Client: The target is a bacterial 3-hydroxyacyl-ACP dehydratase.

Target sequence: MRLTNGLFIIESIQDTEGGFEAVLRTNPEHPIYKAHFPGSPITPGVCIIQAAGELLEKILNRKLYLKTVKNVKFLSVIIPEEGKKIRYSFSNIAEDENGVKTQVVVSDDSTVYAKISLIFSNERL

Starting minibinder: EDYIKLNIEIGFDESSGKTIYIVEIEFVRRGKRVRVRRRVTGPPDDDRLFYYLVLSLLAPLLLLLINN

The predicted pose of the binder on its target:
Amino acid sequence: MRLTNGLFIIESIQDTEGGFEAVLRTNPEHPIYKAHFPGSPITPGVCIIQAAGELLEKILNRKLYLKTVKNVKFLSVIIPEEGKKIRYSFSNIAEDENGVKTQVVVSDDSTVYAKISLIFSNERL
Amino acid sequence: EDYIKLNIEIGFDESSGKTIYIVEIEFVRRGKRVRVRRRVTGPPDDDRLFYYLVLSLLAPLLLLLINN
Repeated sequence: MRLTNGLFIIESIQDTEGGFEAVLRTNPEHPIYKAHFPGSPITPGVCIIQAAGELLEKILNRKLYLKTVKNVKFLSVIIPEEGKKIRYSFSNIAEDENGVKTQVVVSDDSTVYAKISLIFSNERL
Repeated sequence: EDYIKLNIEIGFDESSGKTIYIVEIEFVRRGKRVRVRRRVTGPPDDDRLFYYLVLSLLAPLLLLLINN
């Protein structure tokens, strides 16, 4: 499943000293915003989390199965706007034979939108 | 500070063959705290069900944010 199926557009993914950084562009024309919410488009928190998982799969080039969403904090709403970019900064990526853990900060130059801790399994539950 | 905190644990119920989601959401806005905990079931590997679950739980939280 691709959450980037029109909701976010990947601009770049770069290695960083502590992990990876992805830059995404928002899409105010995505149909979900007609329902969430009419007259007040707000990016659903689940989409923010799903995009982190899809990015991690792309970064690691393998399929991952979400196991735990741990202490995710949504600190500000992401309002989509034409030309608006957000960053997914991945850190503390830890892999073992069973899966992958990571921390992600979703932000732009002025705002931290979410702090996310995720645990994935290499195998479907 | 104001936030929405989310915890989800995903498991599998072998007797029914269904994926089990234990979802806890904590809403904090201007000193007010609301905690919601729900158990949801669905077919294995159905990300769409997870999506609908989170949307249905976030609507009350959005009303809290808008009303202040």

Consultant: All structures and binding outcomes here are computed, not measured.

Client: What does L6->F/I10->K do to the binder?

Consultant: On its first strand, L6 touches target V69 and F74, and I10 touches target L66, K67 and L125. The pair is predicted to impair binding, and no reliable complex emerges. Extra bulk or a charge among nonpolar neighbors may be responsible.

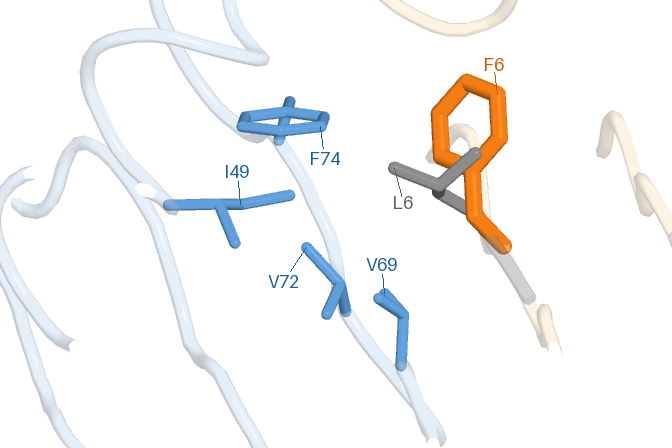
Binder L6->F near target V69 and F74, with the old side chain gray, the new one orange and target residues blue. In every panel, a dashed line is a polar contact in that particular model; a bond that most other predictions lack is treated as absent in the text.

Client: And I4->F/I8->F/L62->V?

Consultant: Strand residues I4 and I8 pair with target F74 and V69, while helix residue L62 meets target F37 and I42. This scores below the start, with an uncertain placement. The rings might crowd the paired strands.

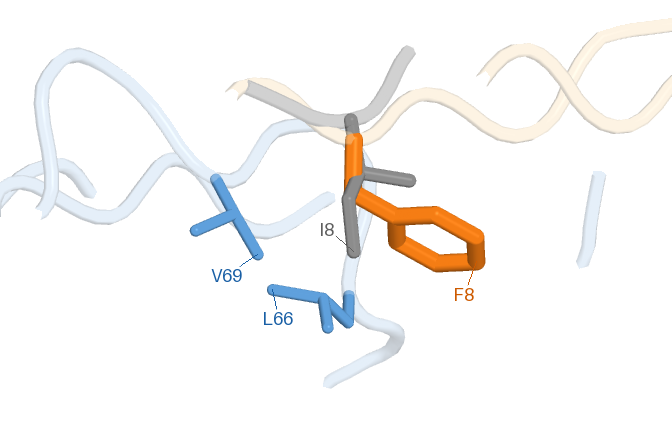
Binder I8->F beside target L66 and V69.

Client: What about I10->W/F50->V/Y51->L?

Consultant: I10 lies against target L66, K67 and L125. On the helix, F50 and Y51 cover target V46, with Y51 also reaching C47. The set is computed to be unfavorable, leaving no dependable contacts to explain why.

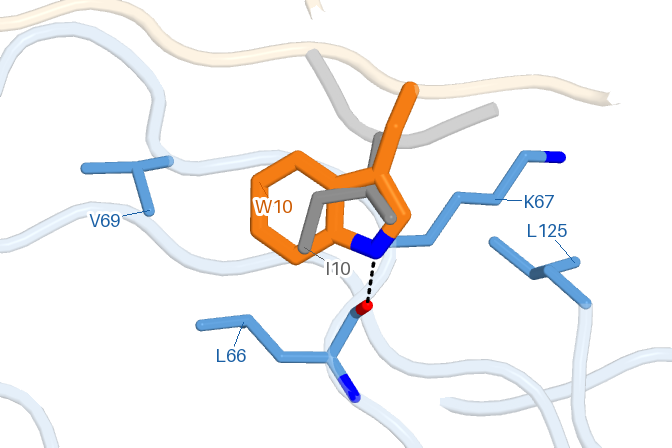
Binder I10->W among target L66, K67 and L125.

Client: How does Y3->L/L6->I/I8->Y fare?

Consultant: Y3 grazes target F74 and L75, while L6 and I8 form backbone hydrogen bonds with the target strand. The variant scores far below the start and has no clear docking position. Reshaped side chains may disturb that pairing.

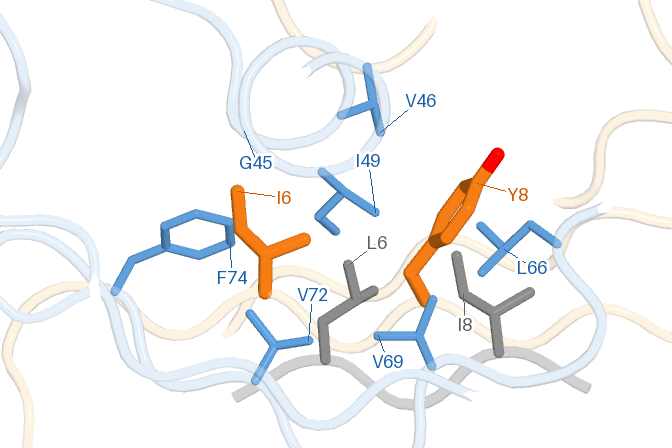
Binder L6->I/I8->Y near target V69, V72 and F74.

Client: And E1->Y/D2->N/Y51->E?

Consultant: E1 and D2 skim target L75, and Y51 rests on target V46 and C47. The mutations are predicted to be deleterious. The geometry is unresolved, but a carboxylate could be costly on that nonpolar patch.

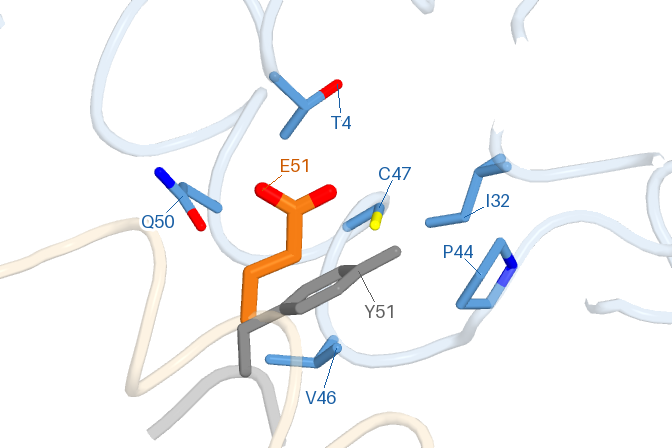
Binder Y51->E near target V46 and C47.

Client: What of I4->V/L6->F/F50->L?

Consultant: I4 and L6 share target F74, and F50 touches target V46. This scores below the start, without a trustworthy structure. Both variants containing L6->F lose ground, though neither isolates it.

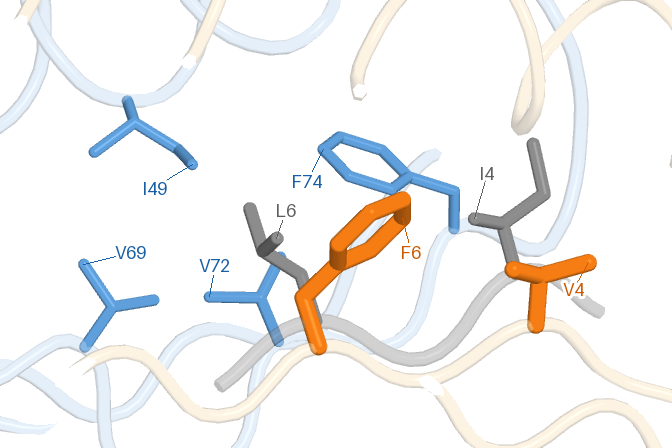
Binder I4->V/L6->F around target V69 and F74.

Client: And I10->F/V54->F?

Consultant: I10 contacts target L66, K67 and L125, and helix residue V54 contacts target V46. The pair is predicted to impair binding. No settled arrangement appears, perhaps because one site or both lack room for a ring.

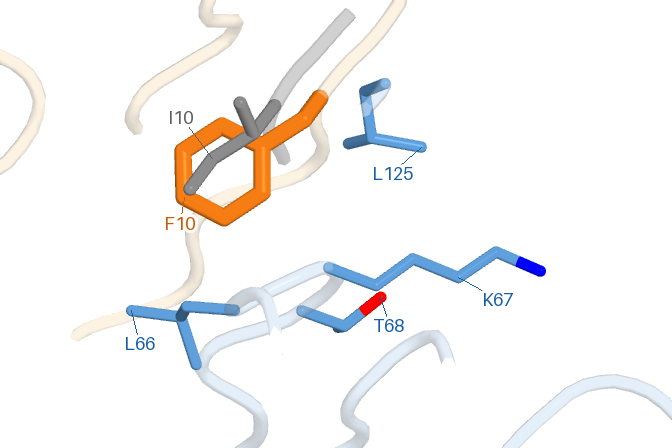
Binder I10->F beside target L66, K67 and L125.

Client: How about K5->L/E9->F/F50->M?

Consultant: K5 lies across target N71 and K73, E9 hydrogen-bonds to target T68, and F50 meets target V46. The trial is predicted to be neutral, so the start stays. L5 keeps its neighbors, F9 leans on T68, M50 only brushes V46, and binder N7 gains a hydrogen bond to N71. Gains and losses may cancel.

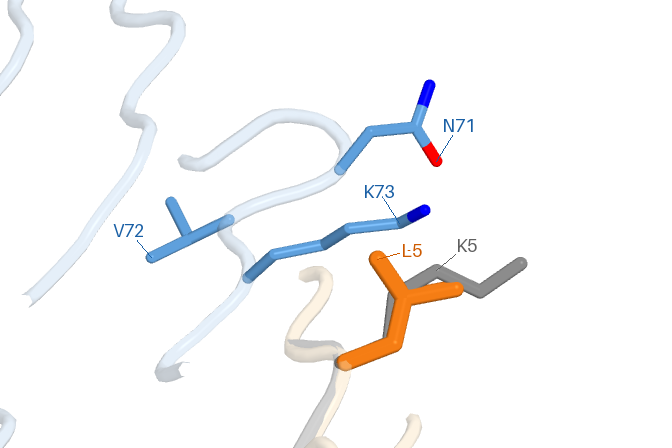
Binder K5->L beside target N71 and K73.

Client: And K5->L/L63->R?

Consultant: K5 again starts against target N71 and K73, while helix residue L63 has no steady partner. This is predicted to improve binding and becomes the best design so far. L5 retains those contacts, the extra N7 bond reappears, and R63 reaches target F37. Arginine lying against an aromatic ring may help, though neither mutation is tested alone.

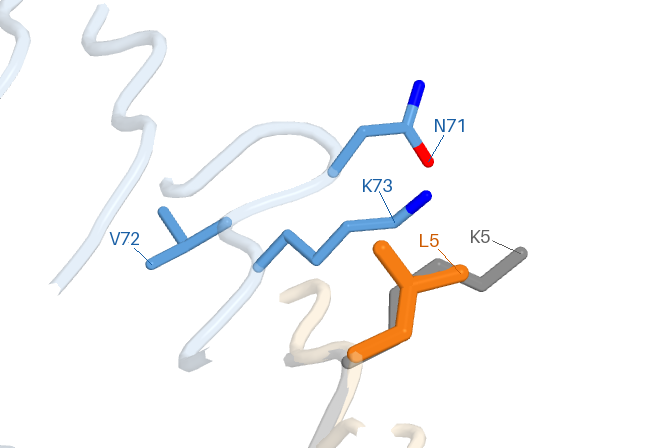
Binder K5->L near target N71, V72 and K73.

Client: On that design, what does E1->Y/Y51->I/I66->M do?

Consultant: E1 grazes target L75, Y51 covers target V46 and C47, and helix residue I66 touches target I42. The result is computed to be strongly unfavorable. Without a reliable complex, the cause stays open.

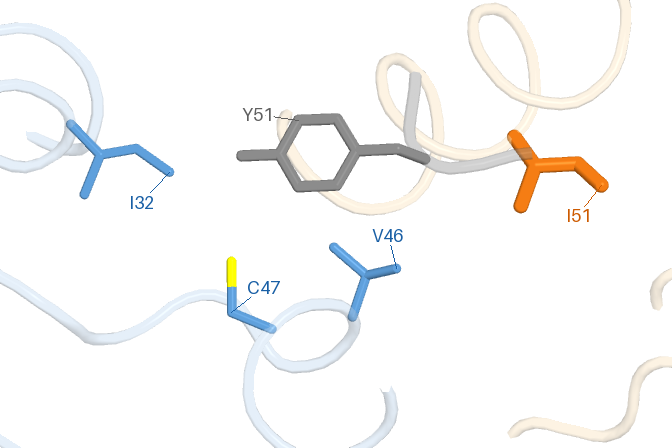
Binder Y51->I, overlaid on the earlier design's pose, near target V46 and C47.

Client: And N7->P/I66->L?

Consultant: N7 hydrogen-bonds to target N71, and I66 meets target I42. This scores far below the best design so far, and its placement is unclear. Proline lacks both asparagine's side-chain amide and a backbone NH, so it plausibly removes those bonds and distorts the strand.

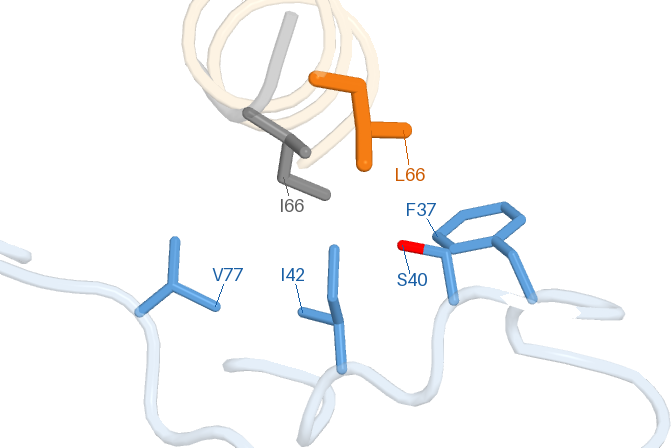
Binder I66->L near target F37, I42 and V77.

Client: What about T19->Y/R48->Y?

Consultant: Neither T19, on the second strand, nor R48, on the helix, holds a lasting target contact. The pair is predicted to be beneficial and is carried forward. Y19 rests on target L125 and hydrogen-bonds to its backbone, while Y48 remains unengaged. Binder F12 regains L125, and binder L55 loses target H36. The longer reach of Y19 seems the likelier contributor.

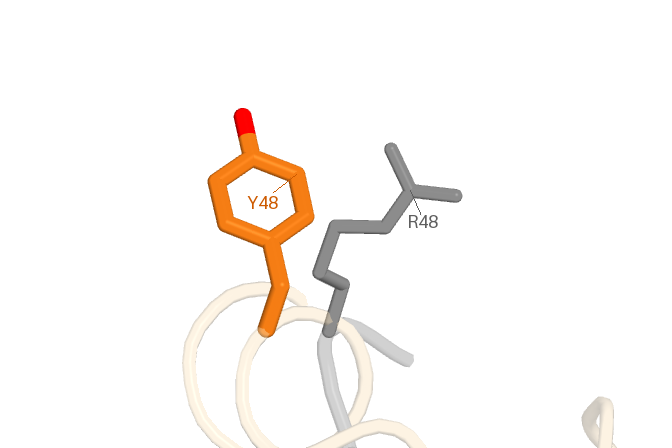
Binder R48->Y, with no target residue close enough to draw.

Client: And I4->V/I10->L?

Consultant: I4 pairs with target F74, and I10 nestles against target L66, K67 and L125. These mutations are predicted to impair binding greatly. Both backbone pairings survive, but L10 keeps only L125 as a packing partner, and binder N7 and E9 lose contacts with the target strand. Isoleucine's particular shape may matter at position 10.

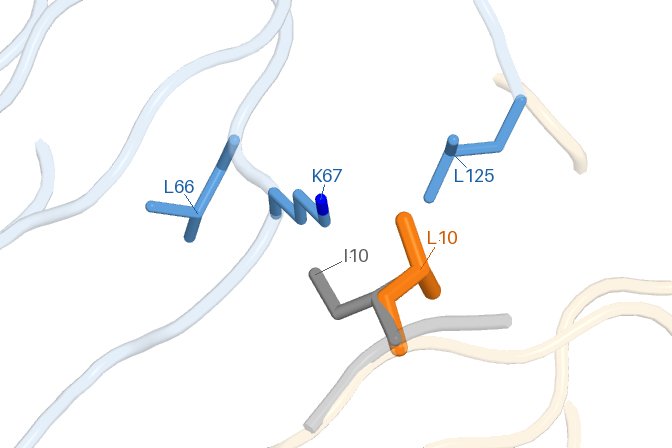
Binder I10->L beside target L66, K67 and L125.

Client: How does I8->V/L62->E/N67->Q fare?

Consultant: I8 pairs with target V69, while L62 and loop residue N67 have no stable partners in this design. The variant scores far above the best design so far and replaces it. V8 preserves the pairing and Q67 stays free. E62 hydrogen-bonds to target H36 and the G45 backbone, and lies against H36 and F37. Binder D47 gains a salt bridge to target R124 and binder F50 settles on target V46 and V69, although binder L6 loses its backbone bond to target N71. Glutamate plausibly satisfies hydrogen-bond donors that leucine cannot, but its share of the gain is not isolated.

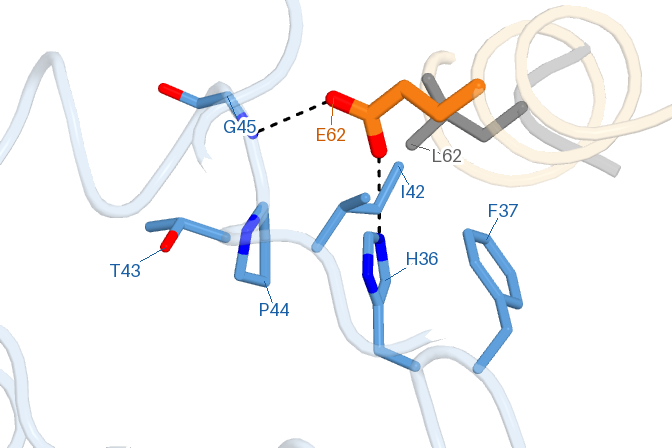
Binder L62->E near target H36, F37 and G45.

Client: And P44->G/Y51->V/I66->A?

Consultant: Binder loop residue P44 brushes target R124, Y51 touches target V46 and Q50, and I66 touches target F37 and I42. The set is predicted to be neutral and is not kept. G44 has no steady partner, V51 retains V46, and A66 meets target I42 and V77. The D47 salt bridge disappears while the L6 backbone bond returns, suggesting an even trade.

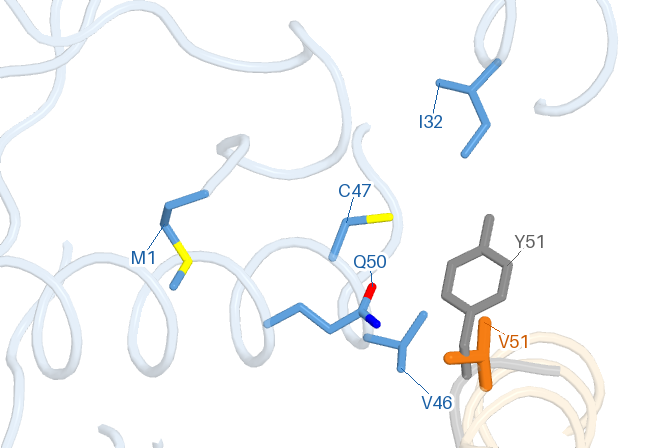
Binder Y51->V near target V46, C47 and Q50.

Client: What of L6->Y/Y51->W/L58->F?

Consultant: L6 contacts target V69 and F74, Y51 target V46 and Q50, and helix residue L58 target G45 and F74. This is computed to be highly unfavorable. Y6 trades V69 for target I49, W51 hardly reaches V46, F58 shifts onto V46, and the D47 salt bridge is lost. The larger rings may upset a close fit.

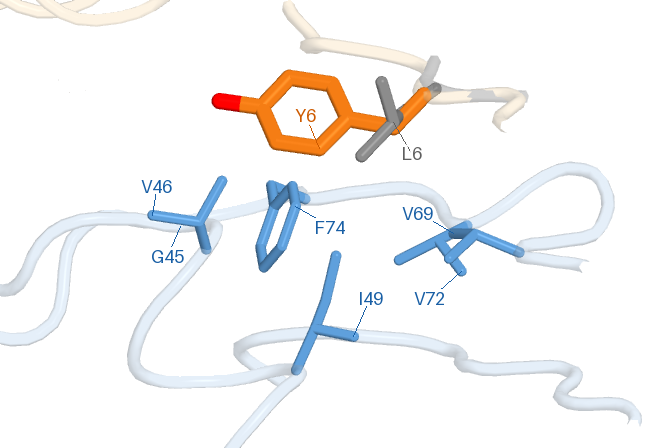
Binder L6->Y among target I49, V69 and F74.

Client: And D2->N/I10->V?

Consultant: D2 skims target F74 and L75, and I10 sits against target L66, K67 and L125. The pair scores far below the best design so far. N2 still grazes L75, while V10 keeps K67 and L125 but loses L66. Despite added contacts elsewhere, the shorter side chain may leave a costly gap, though removing the D2 charge could also matter.

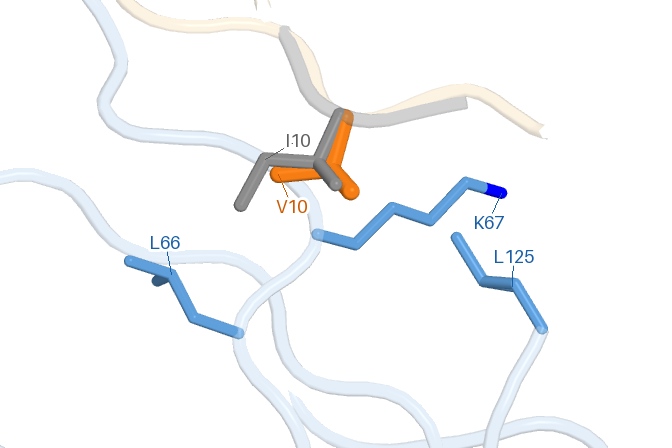
Binder I10->V beside target L66, K67 and L125.

Client: Which design is best overall?

Consultant: The one carrying K5->L/I8->V/T19->Y/R48->Y/L62->E/L63->R/N67->Q. It scores far above the start, with a confidently predicted interface.

Final sequence: EDYILLNVEIGFDESSGKYIYIVEIEFVRRGKRVRVRRRVTGPPDDDYLFYYLVLSLLAPLERLLIQN

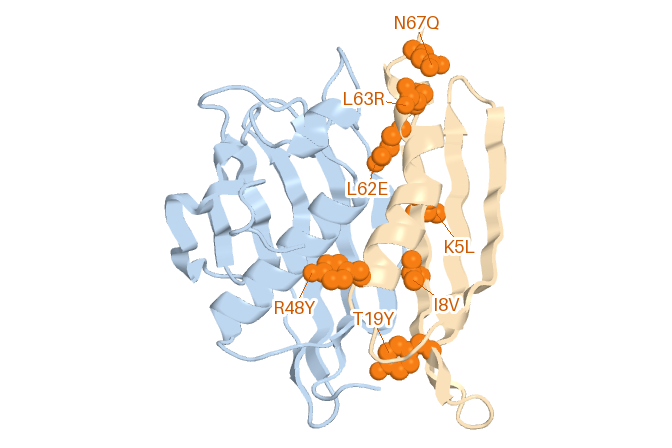
The final complex, with the target pale blue, the binder pale orange and side chains that differ from the start as orange spheres.

Client: What does this target want from a binder?

Consultant: The predictions favor a strand that pairs its backbone with the target from K67 to F74 and presents aliphatic side chains: I4 and L6 against target F74, V8 against target V69, and I10 against target L66 and L125. Polar N7 and E9 add hydrogen bonds to target N71 and T68. At the target's tail, binder Y19 engages L125 and acidic D47 meets R124.

On the helix, they favor nonpolar cover for target V46 from binder positions 50, 51, 54 and 55, glutamate at 62 for target H36 and G45, and arginine at 63 beside target F37. Positions 51 and 66 accept smaller residues in one combination.

They disfavor aromatic rings at binder positions 6 and 8, proline at 7, and every tested replacement of I10, even leucine or valine. Since all these mutations come in groups, each single-position preference remains an inference.